# Editing a minibinder against BfrB

Our target is BfrB, a putative bacterioferritin from Mycobacteriaceae. The site is an almost entirely helical surface that mixes hydrophobic, polar and charged side chains.

Here is the target sequence: MTATDTPKTKFNALLHDQIGHEFTASQQYIAIAAYFDDADLPQLAAHFYKQAVEERNHAMMIVRYLIDRRVSVEIPRWGR

And here is our starting binder, 88 residues long, which meets the site with two helices: SRRRREELERIKALIVAEQREHIGLIRRLMRALKAIDEAIDDDDDDDDEEEVEAIEEAMEILGEINDFRRRNMDVFKVLMDKAIAAAQ

Folding the sequences together gives this model.
Amino acid sequence: MTATDTPKTKFNALLHDQIGHEFTASQQYIAIAAYFDDADLPQLAAHFYKQAVEERNHAMMIVRYLIDRRVSVEIPRWGR
Amino acid sequence: SRRRREELERIKALIVAEQREHIGLIRRLMRALKAIDEAIDDDDDDDDEEEVEAIEEAMEILGEINDFRRRNMDVFKVLMDKAIAAAQ
């Protein structure tokens, strides 16, 4: 049994993990965009640069939600 | 070069379709978070049934997002390879 004691506590832990997932997705879209930019496909690159911004915004929405509920927020470390 | 452009547009459309599903899932999550807040405000903490139900729904949506993202990595890898090949 890996869950915490209450649904609320379990959900907050999942939201913290999700912040990291959203930032990772943003970084993945930047890598995809750079790949297309390097391949001289600028219309595809622009699409993924825009998606990277949107994923970063999704991460920040979750961060704000946790702050508004007065839950301690820790931003996952990138690369370590 | 018309054929190359048409293939790249088709690949772009496939990529956009995958992203549209992801965006829809995120919107569902945001609505679920709002429902949790409203459940807390409505009852003030007396009986957590509405809150628990809303939280459990949000947890299901998180699972769907993560399952979609896991599957999507393979799809994007294939589409990137196709786009590079078409550009050559």

Every structure and outcome we discuss comes from computational prediction of the interface, not from measurement. Each candidate edits the running best, and only improvements are carried forward.

## 1. I26F

What I26F does to predicted binding, relative to the starting design, is improve it greatly. On the binder's first helix, Ile26 rests against target His58. Phenylalanine keeps that contact and also reaches Met61 and Ile62, probably filling a hydrophobic patch more completely. We keep it.

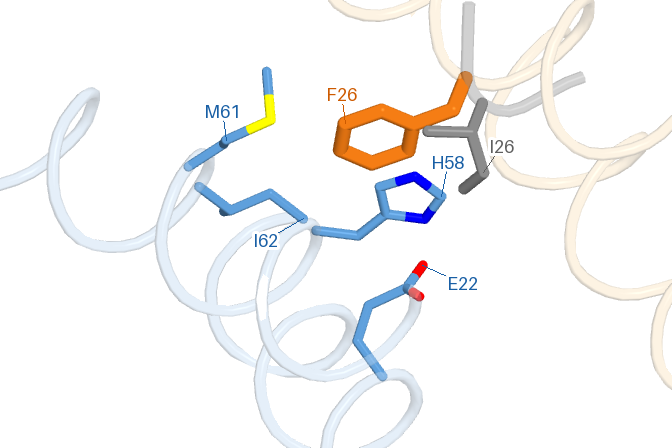
I26F, with the old side chain gray, the new one orange, and target Glu22, His58, Met61 and Ile62 blue. Throughout, dashed lines are the polar contacts of just the one model drawn; the text follows the consensus of the predictions, so the two can differ.

## 2. F26H

For the modelled complex, F26H is an affinity-reducing change. Histidine hydrogen-bonds to target Glu22 and His58 but lets go of Met61 and Ile62. Those polar bonds apparently cannot replace the hydrophobic packing, so Phe26 stays.

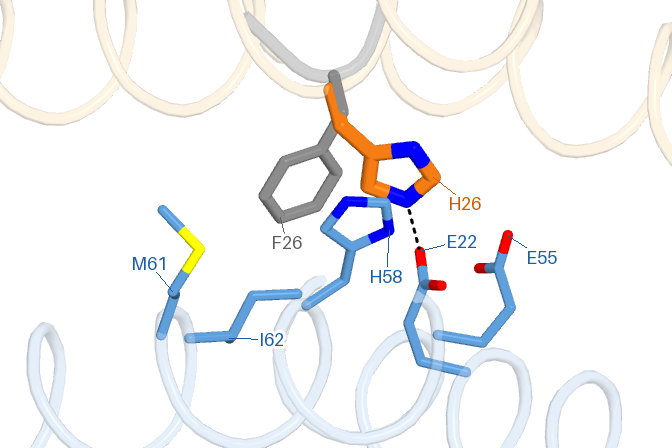
F26H beside target Glu22, Glu55, His58, Met61 and Ile62.

## 3. L33V

In predicted binding, L33V makes the binder inferior to the running best. Either side chain at this first-helix position touches target Phe11 and Tyr65, so the contacts alone don't explain the loss. The shorter valine may fit less snugly, and elsewhere binder Gln19 loses its hydrogen bond to target Gln51.

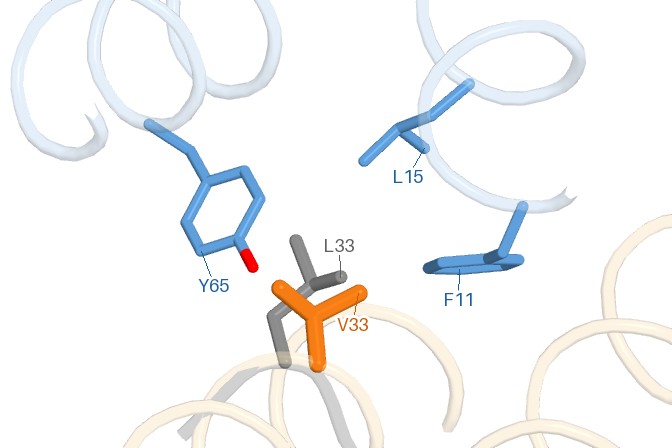
L33V with target Phe11, Leu15 and Tyr65.

## 4. V52I

What V52I does to computed binding is essentially nothing. On the binder's second helix, Val52 only grazes target Pro7, while isoleucine settles against it. That extra contact seems too minor to matter.

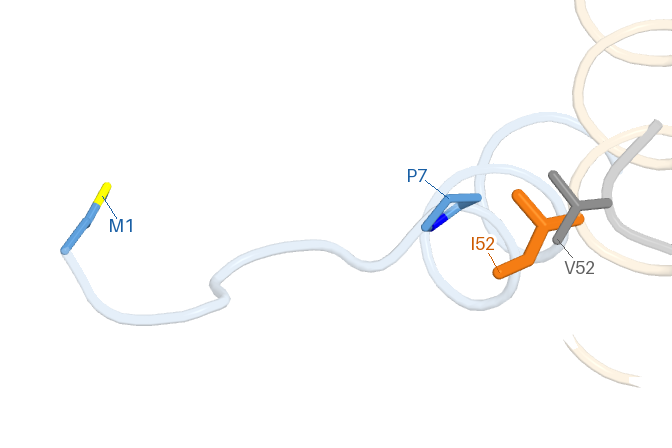
V52I near target Met1 and Pro7.

## 5. R69E

In the complex, R69E is predicted to be affinity-neutral. The binder's Arg69, on the second helix, forms salt bridges with target Glu22 and Glu55 and touches Ala25. Glutamate puts a negative charge beside those same acids, though it hydrogen-bonds to target Gln18. We might expect a penalty, and the contacts don't fully explain its absence.

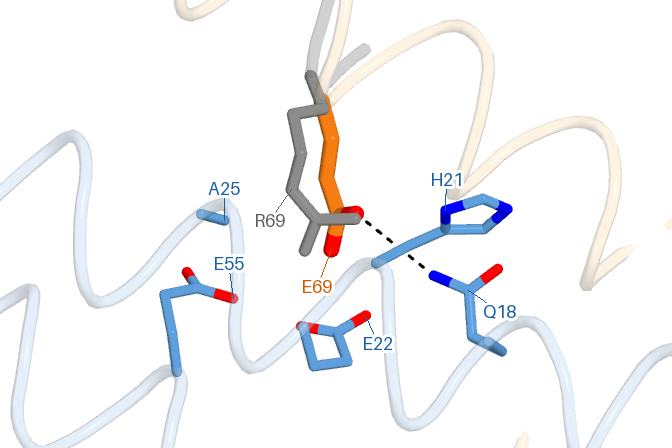
R69E among target Gln18, Glu22, Ala25 and Glu55.

## 6. M59L

For binding the target, M59L is expected to leave us behind the running best. From the second helix, Met59 lies across target Lys10, Phe11 and Leu14. Leucine holds only Phe11, and that narrower coverage probably accounts for the loss.

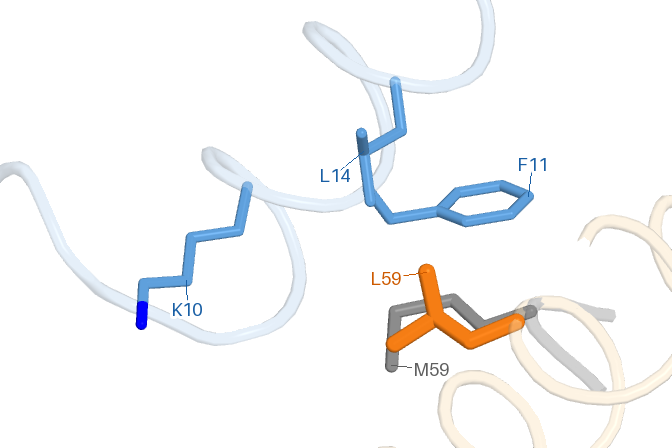
M59L facing target Lys10, Phe11 and Leu14.

## 7. F76T

What F76T does to modelled binding is improve it. Phe76, on the second helix, leans on target Ile32, whereas threonine meets target Phe48. Perhaps a smaller residue lets the helix seat more comfortably, although the exchange of contacts doesn't establish that. Thr76 joins Phe26 in the running best.

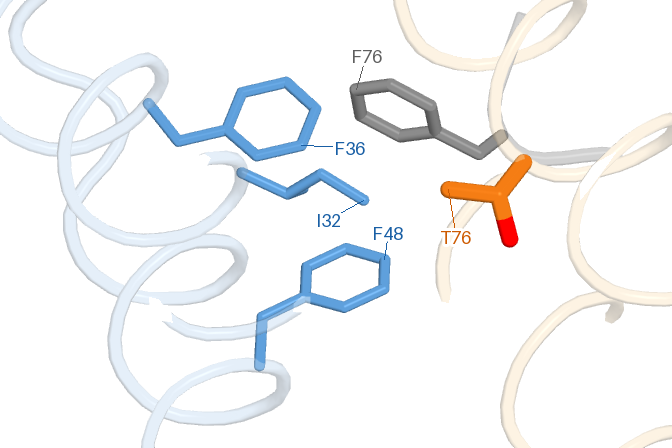
F76T with target Ile32, Phe36 and Phe48.

## 8. K12E

For the predicted complex, K12E is an affinity-enhancing change. Lys12, early in the first helix, merely brushes target Gln43 and Leu44. Glutamate sits against Leu44 and His47 and hydrogen-bonds to that histidine, while binder Gln19 gains a bond to the same histidine's backbone. Together these plausibly anchor this end of the helix, and we carry Glu12 forward.

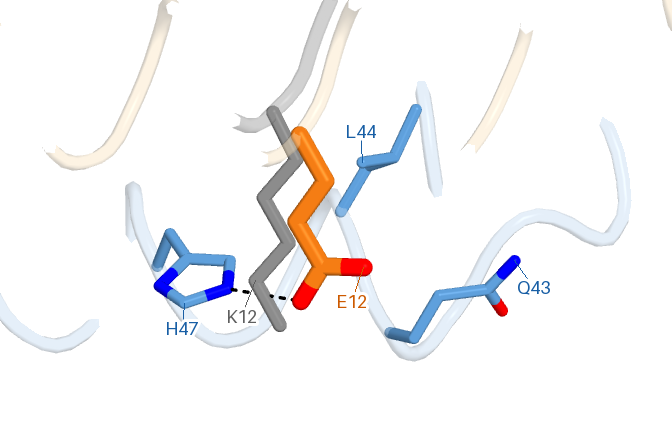
K12E beside target Gln43, Leu44 and His47.

## 9. Q19F

In computed binding, Q19F puts the binder on par with the running best. Phenylalanine gives up the first-helix glutamine's bond to the target His47 backbone, keeps touching His47 and Gln51, and adds Tyr29 and Phe48. The new packing may simply offset the lost bond.

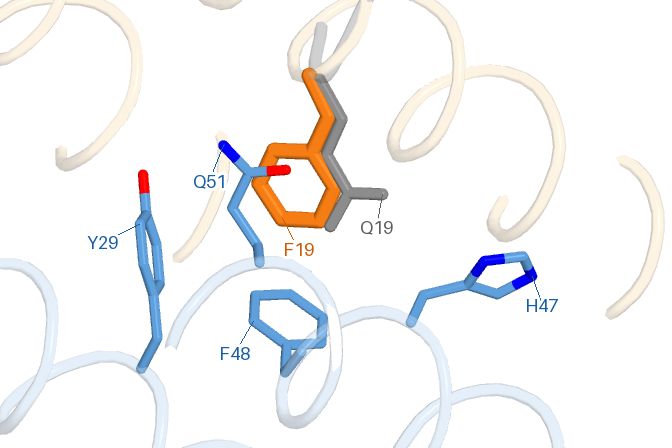
Q19F among target Tyr29, His47, Phe48 and Gln51.

## 10. R69F

R69F does essentially nothing to predicted binding. The binder's salt bridges to target Glu22 and Glu55 vanish, and the ring lies against those residues and Ala25. Since positive, negative and aromatic side chains fare alike here, the bridges probably contribute little overall.

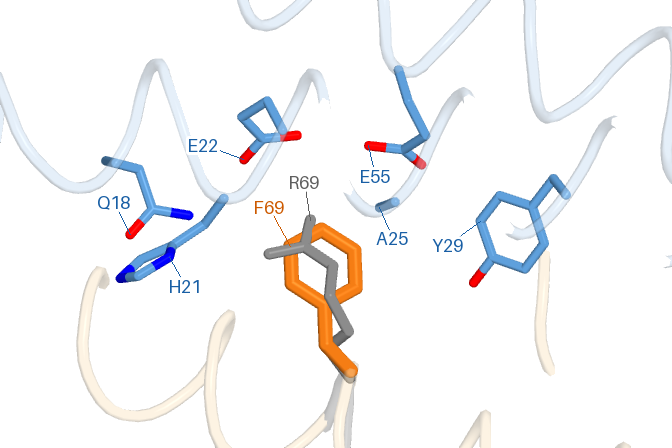
R69F with target Glu22, Ala25, Tyr29 and Glu55.

## 11. I23N

In the modelled complex, I23N is an affinity-neutral change. Ile23, on the first helix, has no lasting contact with the target, while asparagine hydrogen-bonds to target Gln51. A bond that competes with water often yields little, which may be the case here.

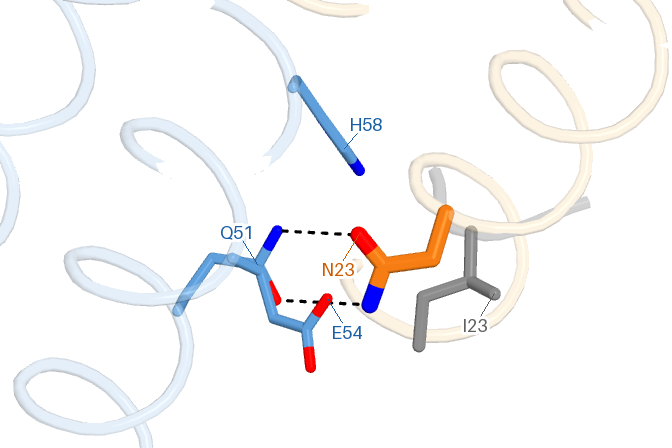
I23N near target Gln51, Glu54 and His58.

## 12. V75E

As for expected binding, V75E leaves us level with the running best. Neither valine nor glutamate at this second-helix position steadily engages the target, which likely explains why the charge is tolerated.

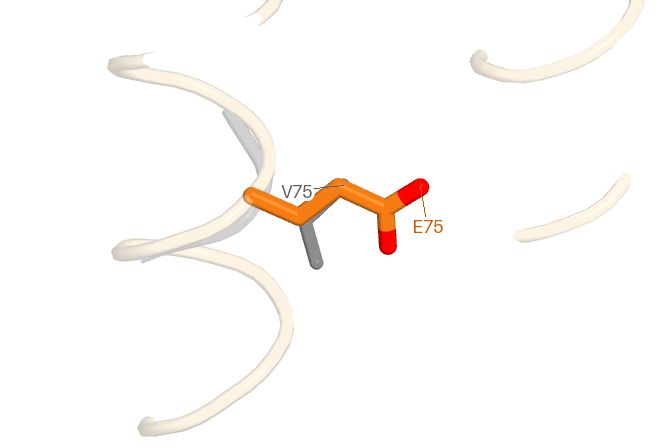
V75E, with no target residue close enough to draw.

## 13. I84Y

What I84Y does to computed binding is next to nothing. Near the end of the second helix, both side chains rest on target Tyr35. The backbone of binder Met80 picks up a hydrogen bond to Tyr35, without evident benefit.

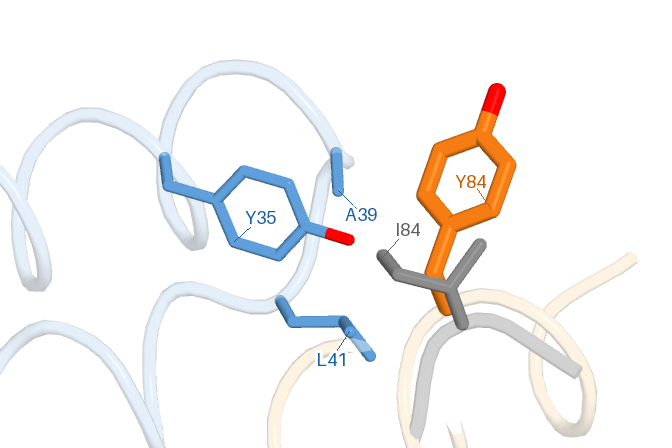
I84Y beside target Tyr35, Ala39 and Leu41.

## 14. I40Y

For the bound pair, I40Y is predicted to be affinity-neutral. Ile40, on the first helix, skims the target's Arg69, and tyrosine skims its Lys8 instead. We seem to be trading one marginal contact for another.

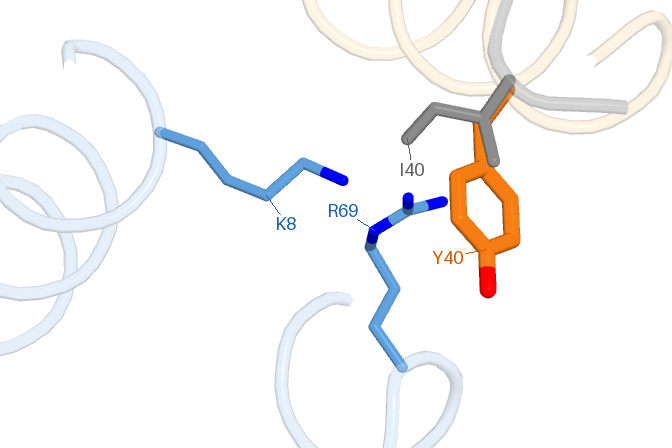
I40Y with target Lys8 and Arg69.

## 15. L33M

In modelled binding, L33M makes the binder a match for the running best. Methionine preserves leucine's contacts with target Phe11 and Tyr65 and adds Leu15. Taken with the valine result, this suggests the position needs leucine's reach but gains little from more.

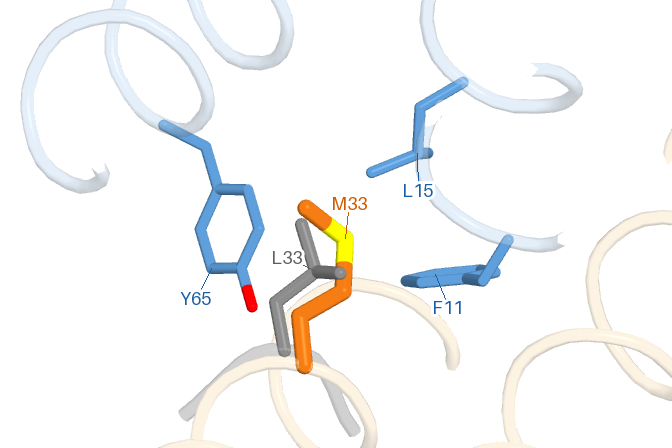
L33M facing target Phe11, Leu15 and Tyr65.

## 16. M59V

Relative to the running best, M59V does essentially nothing to predicted binding. Valine loses target Lys10 but holds Phe11 and Leu14. Recall that leucine here, in an earlier design, loses Leu14 too and does worse, so Leu14 may be the more valuable partner.

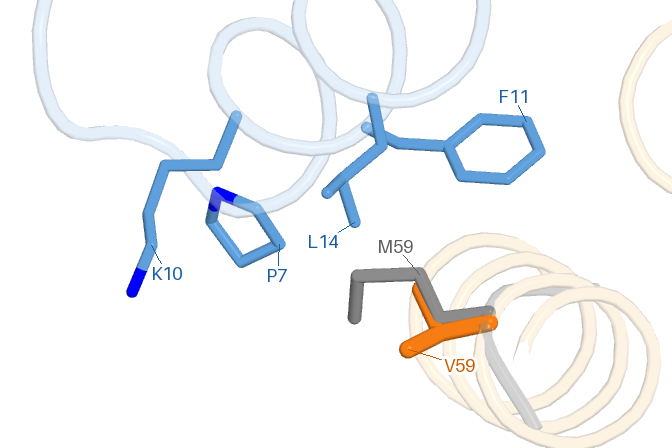
M59V near target Pro7, Lys10, Phe11 and Leu14.

## 17. E12D

For the computed complex, E12D is an affinity-neutral change. Aspartate reproduces glutamate's packing with target Leu44 and His47, and the hydrogen bond to His47. The carboxylate appears to matter more than the length of the side chain.

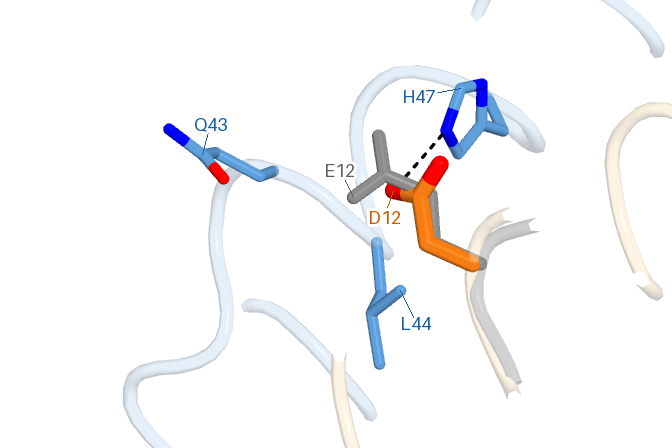
E12D with target Gln43, Leu44 and His47.

## 18. A58L

In predicted binding, A58L makes the binder far inferior to the running best. Ala58, on the second helix, tucks against target Phe11, and leucine extends to Leu14 and Leu15 as well. But binder Ile55 loses target Lys8, and binder Met59 loses target Lys10 and Phe11. The added bulk probably wedges these neighbours away, so we retain alanine.

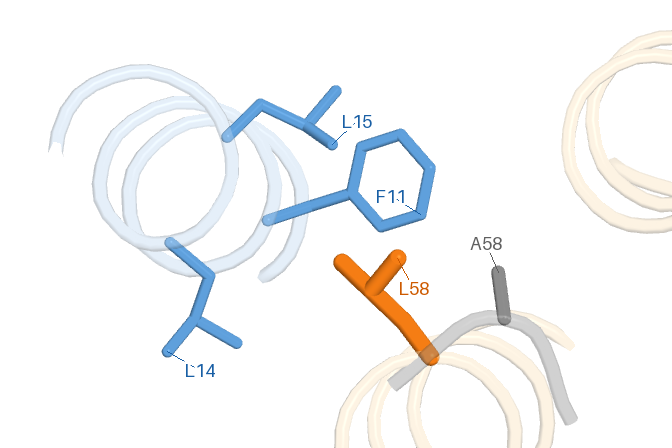
A58L beside target Phe11, Leu14 and Leu15.

## What this target wants

The overall best is I26F+F76T+K12E, with a confidently modelled interface and far better predicted binding than the start.

Here is its sequence: SRRRREELERIEALIVAEQREHIGLFRRLMRALKAIDEAIDDDDDDDDEEEVEAIEEAMEILGEINDFRRRNMDVTKVLMDKAIAAAQ

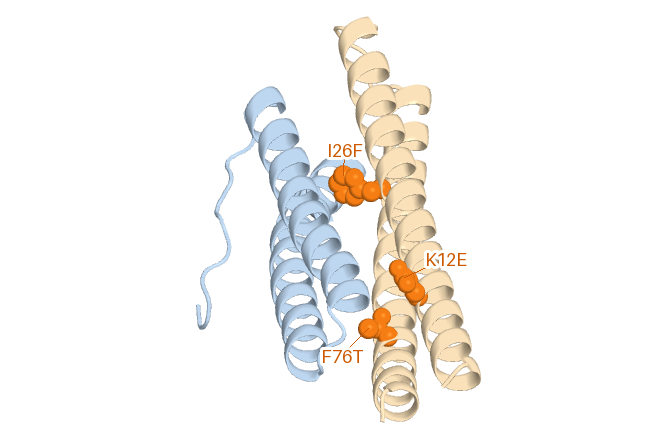
The final complex, with the target pale blue, the binder pale orange, and the I26F+F76T+K12E side chains as orange spheres.

On the binder's first helix, the predictions favor a hydrophobic ring at position 26, covering target His58, Met61 and Ile62. They also favor an acidic residue at 12, facing target His47, and leucine or methionine at 33, against target Phe11 and Tyr65.

On the second helix, they favor threonine over phenylalanine at 76, a small alanine at 58, and methionine or valine at 59 to reach target Phe11 and Leu14. Binder Ile55, Leu62 and Met80 supply further hydrophobic packing, though no candidate tests them.

The edits to avoid, on these predictions, are histidine at 26, valine at 33, leucine at 59 and, above all, leucine's bulk at 58. Binder positions 19, 23, 40, 52, 69, 75 and 84 tolerate the edits tried without gaining from them, so an added contact alone is no reason to expect tighter binding.